# Mutating a minibinder against Abitram

The target was the protein Abitram, from Gastropoda.

Target sequence: MIESDFESPLPHRSNHNDKPPSVIERYFKKRYKTDNKYEDQLVLTHSNRVCVVCVANSHPLIEQKKSVTSVSFGEEGWNRLDNKFSGKSKRGAQWLDCKAPLCEVTCSDGTKYTLVCCVKGQLIEVNENLQKTPQLLIDKPHGEGYLAVILPGLKWFEHEMKQLKSEEDYQNELEKRLHNS

Starting binder sequence: QPPSLFYSLMYGEEIPRESIKKLVRAIYDQEYGDKEDEESIREAAQDLQENFFPGMSLEELLEILREFVRERR

Structure prediction before any mutation:
């Protein structure tokens, strides 16, 4: 059996924590959107500049282990499922600002959350599986429970990434929250 | 289970052709707008191969872009 893990260009590591890097660590940079409600989101940026938008582990949905009953990619005024890239009418594929809603999440306890785009760009894909299996949002938030794929414009990509927190800055933010609570 | 751009990106697997088409079309729309001339299409295909899809042939990228331009008419 020929394994594909040999194509990795990673240099040999010499530290004593001899865990192989995950796919996310090898191919993505992590950036975080935060706010004063602590409804944090994770953006995985691929080396080809494609961004995968997720829920962050500190979000109440995950931290409080909510039970999700539905995920809707549309409400009054917007519909992320109506996003086409073919035919004449598809030239207007959706361009989203970083605060644009992606979905509304309804929990079994009646709580609702809005998850947003986080990155200004063109909407490439939403995870329609969340409509059928909404609990994936909690069970595999950075895997099969992802929200959407966004392609930022090349001219503003660097600016958009700088508006999001690095992993280090995010950990510092989380520590500040501990001291303020 | 169902193929998706996300799954291909996360697990290093072959990206489905429909997902490649979406990305190629999105990049062309962003960088080349409504341009439909053959010189622009060839330039875009070369840029896409060099900067985004080094494993794809120029022929494949040209086919996708020509189809996209044709569909917009």
């Amino acid at each position: 059996m020929i394994e594909s893990d040999f194509e990795s260009p990673l240099p040999h590591r010499s530290n004593h924590n001899d865990k192989p890097p995950s796919v996310i660590e090898r191919y993505f940079k992590k950036r975080y959107k935060t706010d004063n409600k602590y409804e944090d989101q994770l953006v995985l940026t691929h080396s080809n500049r494609v961004c995968v938008v997720c829920v962050a582990n500190s979000h109440p949905l995950i931290e409080q282990k909510k039970s999700v009953t539905s995920v809707s990619f549309g409400e009054e005024g917007w519909n992320r499922l109506d996003n086409k890239f073919s035919g004449k009418s598809k030239r207007g594929a959706q361009w989203l600002d970083c605060k644009a809603p992606l979905c509304e999440v309804t929990c079994s306890d009646g709580t609702k959350y809005t998850l947003v785009c986080c990155v200004k760009g063109q909407l490439i894909e939403v995870n329609e599986n969340l409509q059928k299996t909404p609990q994936l949002l909690i069970d595999k938030p950075h895997g099969e429970g992802y929200l959407a794929v966004i392609l930022p414009g090349l001219k503003w990509f660097e600016h958009e990434m700088k508006q999001l927190k690095s992993e280090e800055d995010y950990q510092n933010e989380l520590e500040k929250r501990l001291h303020n609570s | 289970q169902p193929p998706s751009l996300f799954y291909s990106l996360m697990y290093g697997e072959e990206i489905p052709r429909e997902s490649i088409k979406k990305l190629v079309r999105a990049i062309y729309d962003q960088e080349y707008g409504d341009k439909e001339d053959e010189e622009s299409i060839r330039e875009a295909a070369q840029d896409l191969q060099e900067n985004f899809f080094p494993g794809m042939s120029l022929e494949e990228l040209l086919e996708i872009l020509r189809e996209f331009v044709r569909e917009r008419r």

Nothing was tested at the bench: all structures and effects on binding were predicted by a model.

## Round 1: p.Lys22Arg/p.Ala26Val/p.Ser57Asp

When these mutations were made in the binder, predicted binding to the target went up. In the binder's second helix, Lys22 and Ala26 had only grazed the target. Arg22 now rested against the target's Phe85, and Val26 against its Phe85, Gln122 and Ile124, while Asp57, in a loop, made no lasting contact. Fuller packing on this largely nonpolar patch may have outweighed a lost salt bridge between binder Asp34 and target Arg91, though no mutation was tested alone. This variant became the working design.

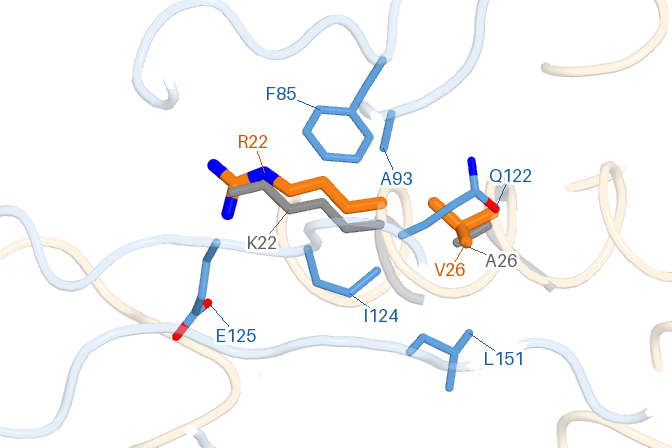
Binder p.Ala26Val and p.Lys22Arg beside target Phe85, Gln122 and Ile124, with old side chains gray, new ones orange and target residues blue. In every panel, a dashed line is a polar contact in that particular model; the text goes by what most predictions agree on, which may be fewer bonds.

## Round 2: p.Leu9Ser/p.Val26Glu/p.Phe68Asp

What these mutations produced was much weaker predicted binding, with no reliable pose. Binder Leu9 had lain against target His46 and Val50, Val26 against the Phe85 patch, and Phe68 against target Gly87. Each hydrophobic side chain became polar or charged, and such groups are costly to bury without a partner. The working design was kept.

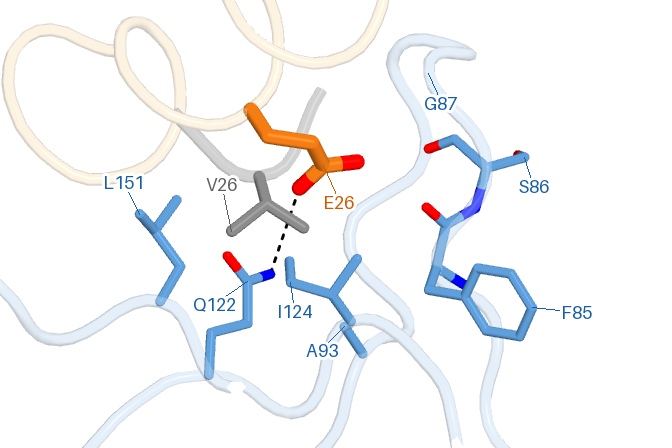
Binder p.Val26Glu with target Phe85, Gln122 and Ile124.

## Round 3: p.Gln1Ser/p.Leu5His/p.Asn51Leu

Once these mutations were introduced, the modelled interaction weakened sharply, and the variant was dropped. Binder Gln1 and Asn51 had merely brushed target Asn129 and Asn48, respectively, and Leu5 had hydrogen-bonded to target Glu125 through its backbone. No dependable pose emerged, and those modest contacts did not explain so large a loss.

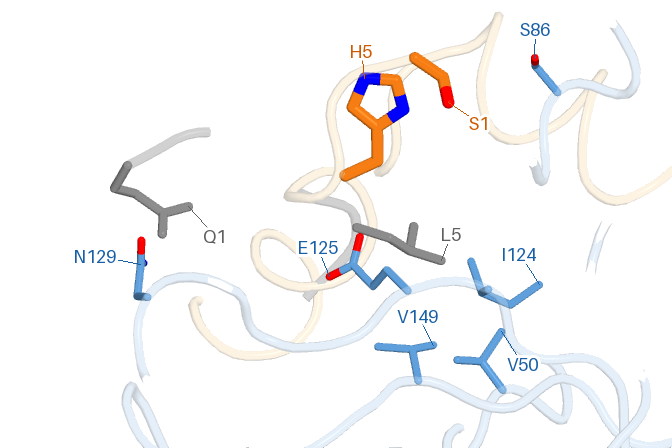
Binder p.Leu5His and p.Gln1Ser with target Val50, Glu125 and Asn129.

## Round 4: p.Tyr7Lys/p.Val26Ile/p.Phe52Tyr

After these mutations, the binder was predicted to hold the target far more loosely than the working design did. The pose shifted. Binder Tyr52 lay against target Leu151 and Gly153, whereas Phe52 had covered Asn48 and Val50. Ile26 kept target Phe85 and reached Ala93 but left Gln122 and Ile124, and Lys7 lost the contact Tyr7 had made with target Glu144. Even slightly larger side chains may have fitted poorly at binder positions 26 and 52. None of the mutations was kept.

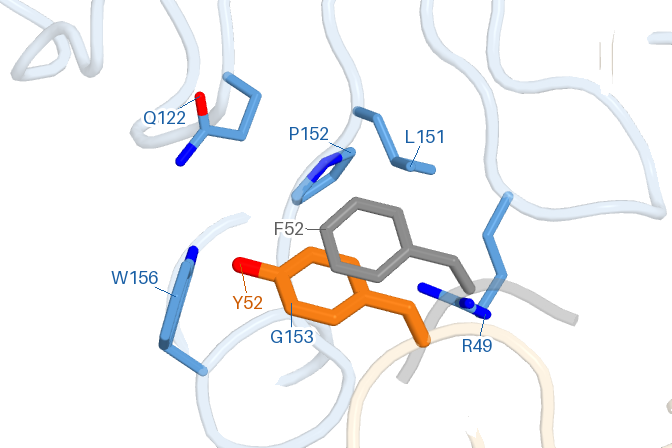
Binder p.Phe52Tyr with target Arg49, Leu151 and Gly153, the old binder laid onto the new pose.

## Round 5: p.Gln1Gly/p.Tyr7Ser/p.Glu31Trp

Following these mutations, the computed complex was less stable. Binder Glu31, in the second helix, had formed a salt bridge with target Arg49. Trp31 instead settled against target Trp95 and Gln122 in a shifted pose, while binder Arg22 and Val26 came away from target Phe85. Gly1 and Ser7 made no steady contact. The new aromatic packing apparently did not repay these losses, and the working design stood.

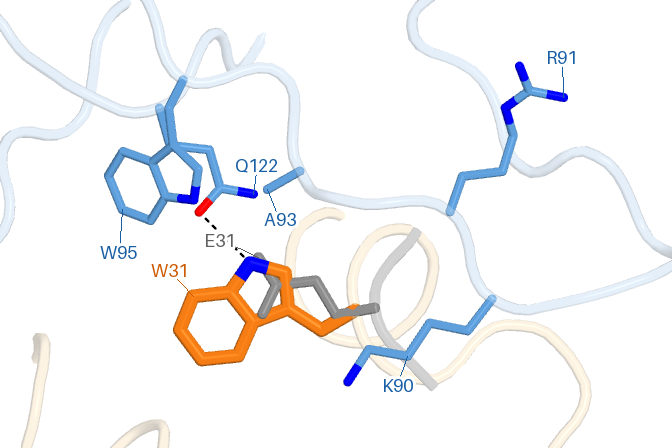
Binder p.Glu31Trp with target Trp95 and Gln122, the old binder laid onto the new pose.

## Round 6: p.Phe52Asn/p.Glu71Arg/p.Arg72His

These mutations greatly destabilized the predicted complex, leaving no trustworthy pose. Asn52 lacked the ring that the binder's third helix had laid on target Asn48 and Val50. In the fourth helix, Glu71 had hydrogen-bonded to the backbone of target Gly87, and Arg72 had rested on the same residue. Disturbing both regions together may have been too much, and the variant was discarded.

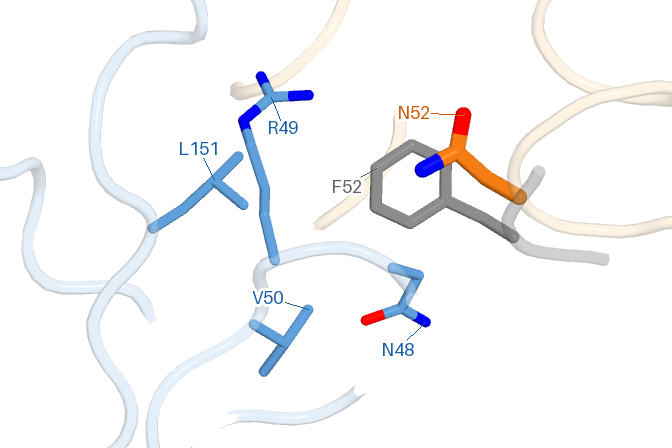
Binder p.Phe52Asn with target Asn48 and Val50, the variant laid onto the earlier design's pose.

## Round 7: p.Phe6Thr/p.Met10Glu/p.Glu71Gln

With these mutations in the binder, predicted binding went down steeply, and no pose could be assigned with confidence. In the binder's first helix, Phe6 had nestled among target Val52, Gly143 and Tyr146, and Met10 against Ile24 and Phe28. A small threonine and a charged glutamate probably suited this hydrophobic surface badly, although Gln71 also altered the residue bonded to target Gly87. The working design remained.

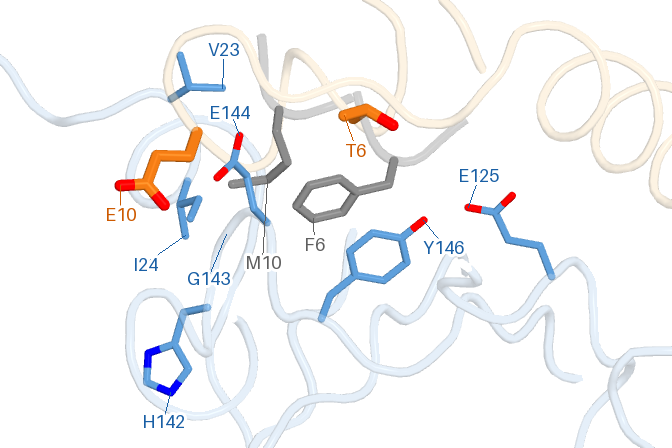
Binder p.Phe6Thr and p.Met10Glu with target Ile24, Gly143 and Tyr146.

## Round 8: p.Glu31Trp/p.Phe52Asn/p.Met56Ile

What this combination produced was far weaker modelled binding. Binder Trp31 again gave up the salt bridge to target Arg49, this time leaning on Arg91 and Gln122, and Asn52 moved from target Asn48 and Val50 to Leu151. Binder position 56 made no steady contact before or after. As the pose shifted, binder Val26 lost target Gln122 and Ile124, suggesting that positions 31 and 52 helped keep the second helix seated. Nothing was carried forward.

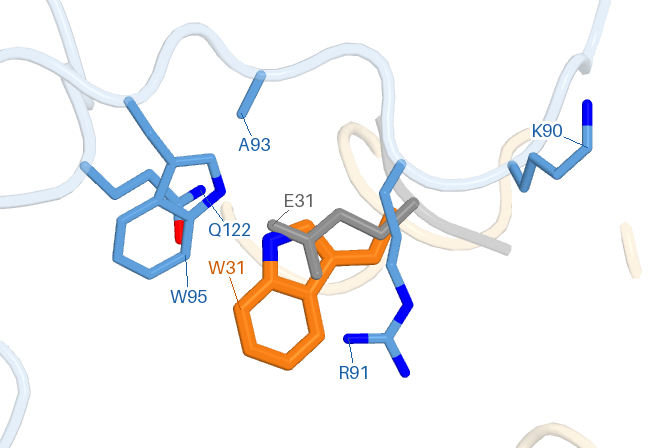
Binder p.Glu31Trp with target Arg91 and Gln122, the old binder laid onto the new pose.

## Round 9: p.Gln1Met/p.Leu5Val/p.Val26Thr

Once these mutations were introduced, the predicted interaction weakened greatly and the pose became uncertain. Threonine resembles valine in shape, but at binder position 26 it would bring a hydroxyl to the target's Phe85 and Ile124. That was a plausible cost, though inseparable from the mutations at binder Gln1, which had skimmed target Asn129, and Leu5, whose backbone had bonded to target Glu125. The variant was set aside.

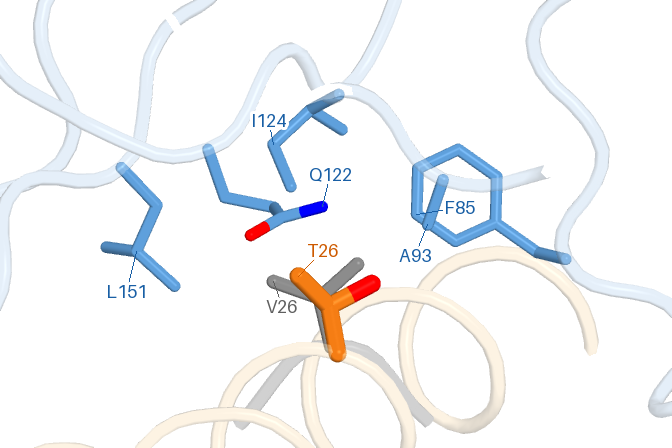
Binder p.Val26Thr with target Phe85, Gln122 and Ile124.

## Round 10: p.Leu5Val/p.Asp29Asn/p.Phe68His

After these mutations, the binder was expected to grip the target more loosely than the working design did. Binder Val5 preserved the backbone hydrogen bond to target Glu125, so valine here was compatible with a defined pose. Asn29 only grazed target Arg91, and His68 lost the packing of Phe68 on target Gly87. That loss may have mattered more than a new salt bridge from binder Arg22 to target Glu125. The working design was unchanged.

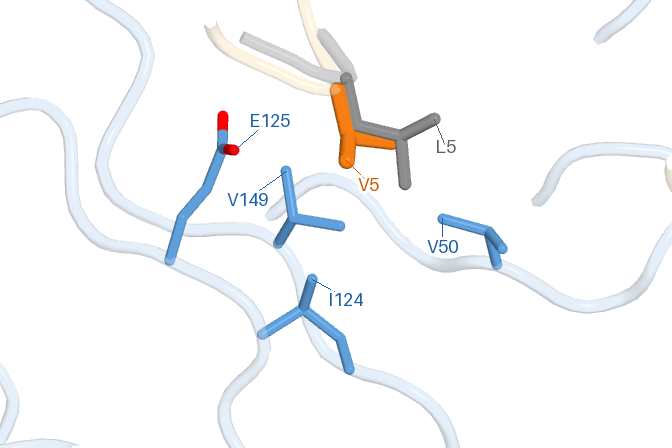
Binder p.Leu5Val with target Val50, Ile124 and Glu125.

## Round 11: p.Leu23Glu/p.Arg25Val/p.Glu31Pro

Following these mutations, the modelled complex was much less stable and had no convincing pose. All fell in the binder's second helix. Glu23 put a charge where leucine had met target Ile124, Val25 could not reproduce arginine's hydrogen bond to the backbone of target Phe85, and Pro31 removed the partner of target Arg49. Proline also tends to disrupt helices. Any of these could have contributed, and none was kept.

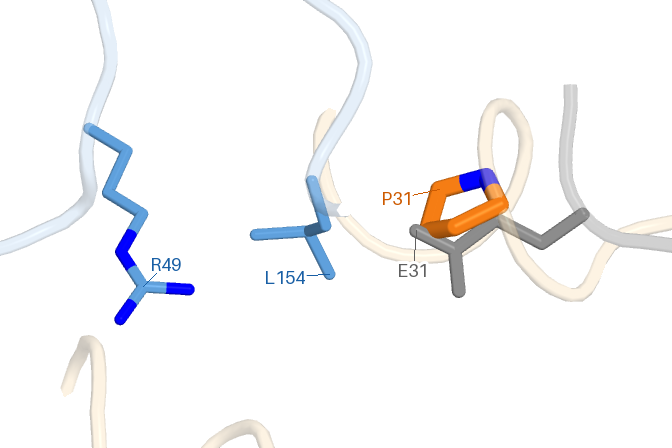
Binder p.Glu31Pro with target Arg49 and Leu154.

## Round 12: p.Ile15Pro/p.Ile20Ala/p.Asp29Arg

These mutations greatly stabilized the predicted complex. Binder Asp29 had made no steady contact, but Arg29 hydrogen-bonded to the backbone of target Ser89 and Lys90. Arginine's long side chain carries hydrogen-bond donors well suited to a loop's exposed carbonyls. Binder Ser4 also gained target Tyr146, and Phe6 gained target Leu44 and His142 while losing a backbone bond to Glu125. Binder positions 15 and 20 had no steady contact before or after, yet might have acted through the fold, so Arg29 could not take sole credit. This variant became the working design.

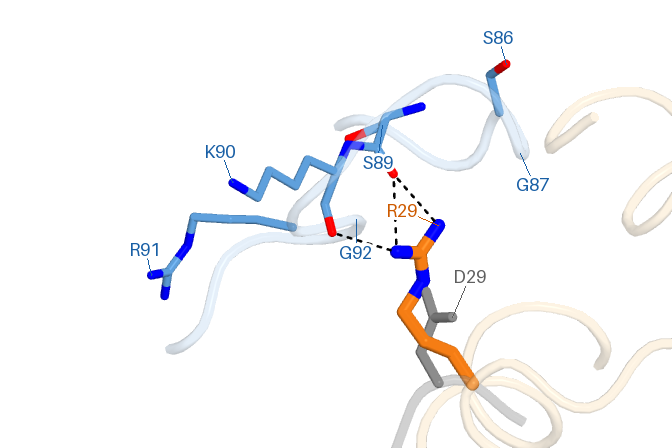
Binder p.Asp29Arg with target Ser89, Lys90 and Arg91.

## Round 13: p.Glu31Trp/p.Pro54Ala/p.Gly55Glu

When these mutations were made, predicted binding fell far below that of the new working design, and the binder adopted a different pose. Its Trp31 hydrogen-bonded to target Gln122, whereas Glu31 had engaged Arg49 and Leu154. In a binder loop previously without steady contacts, Ala54 brushed target Leu154, and Glu55 paired with target Arg49 and touched the target's own Phe6. Supplying the salt bridge from elsewhere apparently did not compensate, and the variant was dropped.

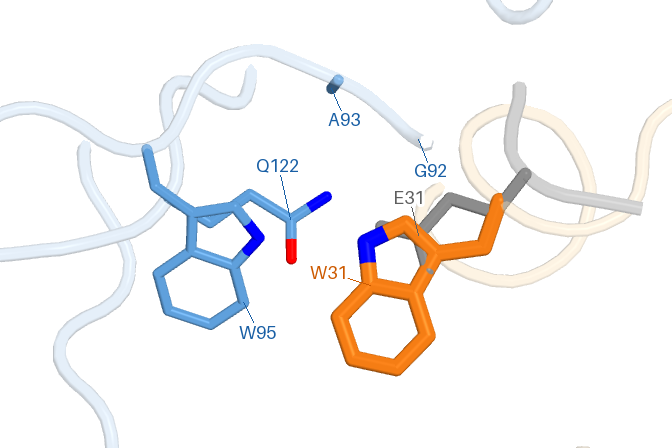
Binder p.Glu31Trp with target Trp95 and Gln122, the old binder laid onto the new pose.

## Round 14: p.Tyr7Gly/p.Arg29Glu/p.Phe52Asn

What these mutations produced was much weaker computed binding, in a shifted pose. Binder Glu29 lost the hydrogen bonds to target Ser89 and Lys90, as expected of a carboxylate, which cannot donate to carbonyls. Asn52 traded packing on target Asn48 and Val50 for a bond to the Asn48 backbone. Binder Tyr7 had no steady contact by then, but glycine may have loosened its helix, where Phe6 lost target Leu44 and His142. The working design was retained.

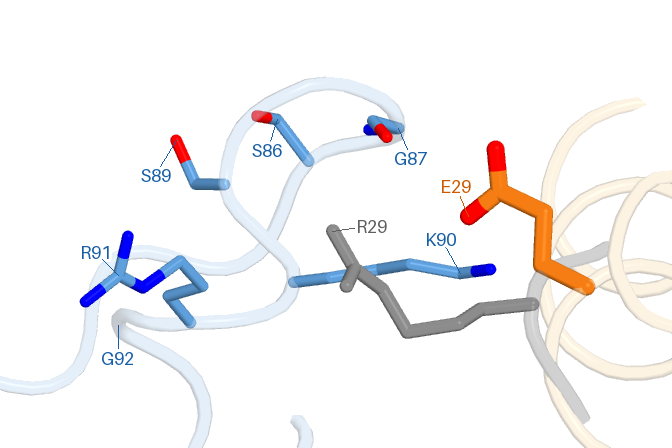
Binder p.Arg29Glu with target Gly87, Ser89 and Lys90.

## Round 15: p.Ser4Asn/p.Ser19Asp/p.Phe52Lys

Once these mutations were introduced, the modelled interaction weakened drastically, with no credible pose. Binder Ser19 had hydrogen-bonded to target Glu125, which aspartate would probably repel. Lys52 replaced the ring on target Asn48 and Val50 with a flexible, charged chain, and Asn4 enlarged the residue lying against target Tyr146. The set was not adopted.

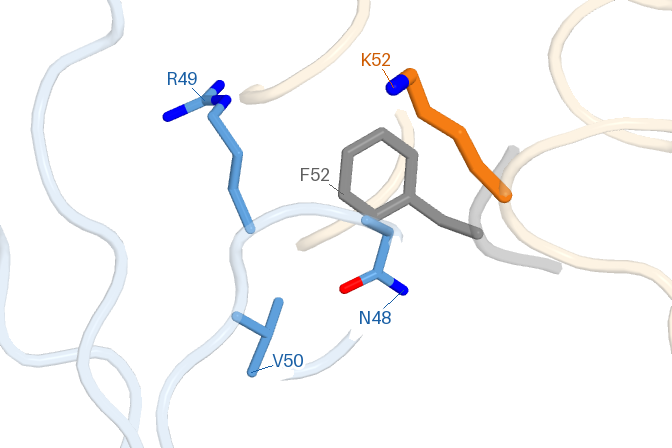
Binder p.Phe52Lys with target Asn48, Arg49 and Val50.

## Round 16: p.Ser4Asp/p.Tyr11Leu/p.Glu71Asp

After these mutations, the binder's predicted hold was far looser than the working design's. Binder Asp4 kept its packing on target Tyr146 and added a hydrogen bond, but brought negative charge near target Glu125, which lost its bond to binder Ser19. Leu11 scarcely reached target Val23, where Tyr11 had packed, and the shorter Asp71 lost the hydrogen bonds to target Ser86 and Gly87. Repulsion and reduced reach probably added up, and the working design stood.

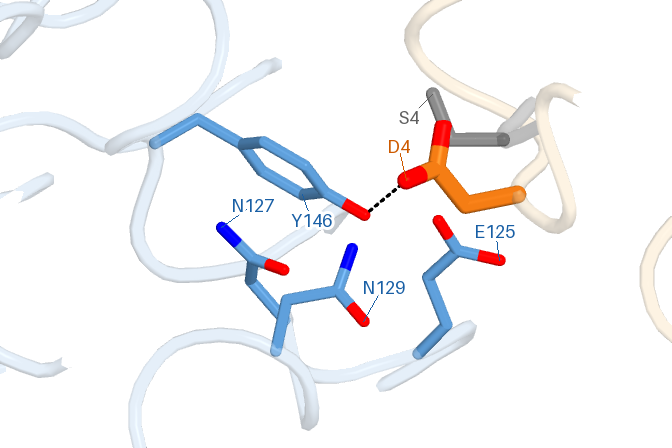
Binder p.Ser4Asp with target Glu125 and Tyr146.

## Round 17: p.Gln1Leu/p.Phe6Tyr/p.Phe68Glu

Following these mutations, the predicted complex was far less stable, and its pose was unresolved. Binder Phe6 had been enclosed by target Phe28, Leu44, Val52, His142, Gly143 and Tyr146, perhaps leaving no room for tyrosine's hydroxyl. However, Glu68 also removed the ring on target Ser86 and Gly87, and Leu1 replaced the glutamine on target Glu144, so the cause remained open. These mutations were discarded.

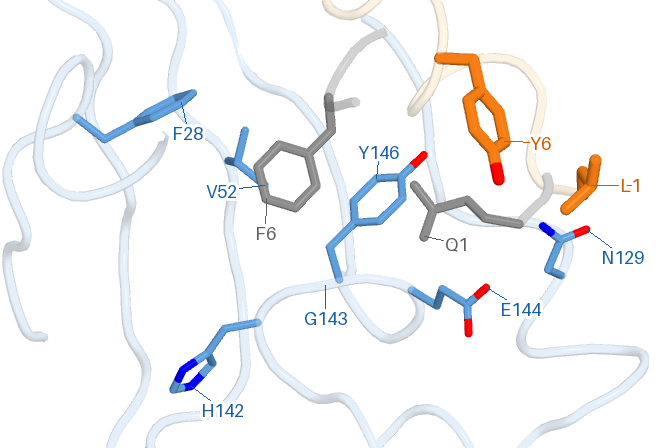
Binder p.Phe6Tyr and p.Gln1Leu with target Phe28, Val52, Glu144 and Tyr146, the variant laid onto the earlier design's pose.

## The final design

The best design came from round 12 and carried p.Ile15Pro/p.Ile20Ala/p.Lys22Arg/p.Ala26Val/p.Asp29Arg/p.Ser57Asp. It was predicted to bind far better than the starting binder, with a confidently modelled interface.

Final binder sequence: QPPSLFYSLMYGEEPPRESAKRLVRVIYRQEYGDKEDEESIREAAQDLQENFFPGMDLEELLEILREFVRERR

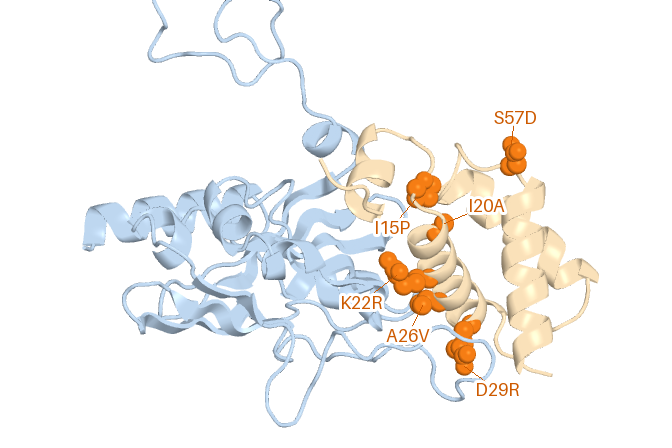
The whole final complex, with the target pale blue, the binder pale orange and side chains that differ from the start as orange spheres.

## What the predictions favored

Because mutations always came in groups, each preference was an inference. The predictions favored a hydrophobic face on the binder's first helix, with Phe6 in the pocket around target Phe28, Val52 and Tyr146, flanked by Leu9 and Met10. On the second helix, they favored Leu23 and a compact, nonpolar Val26 against the target's Ile124, with Val26 and Arg22 covering its Phe85. Binder Phe52 suited target Asn48 and Val50, and Phe68 suited target Ser86 and Gly87.

Among polar contacts, the models favored binder Arg25 and Arg29 reaching the backbone of the target's loop from Phe85 to Lys90, and the full length of Glu71 at target Ser86 and Gly87. Binder Ser19 and Arg22 complemented target Glu125, while Glu31 and the never-mutated Gln30 engaged target Arg49.

The predictions argued against polar or charged replacements for the binder's packing residues, acidic groups near target Glu125 or at binder position 29, and tryptophan at binder position 31, which always came with a displaced pose. Even close substitutes for binder Phe6, Val26 and Phe52 appeared only in variants predicted to bind much more weakly.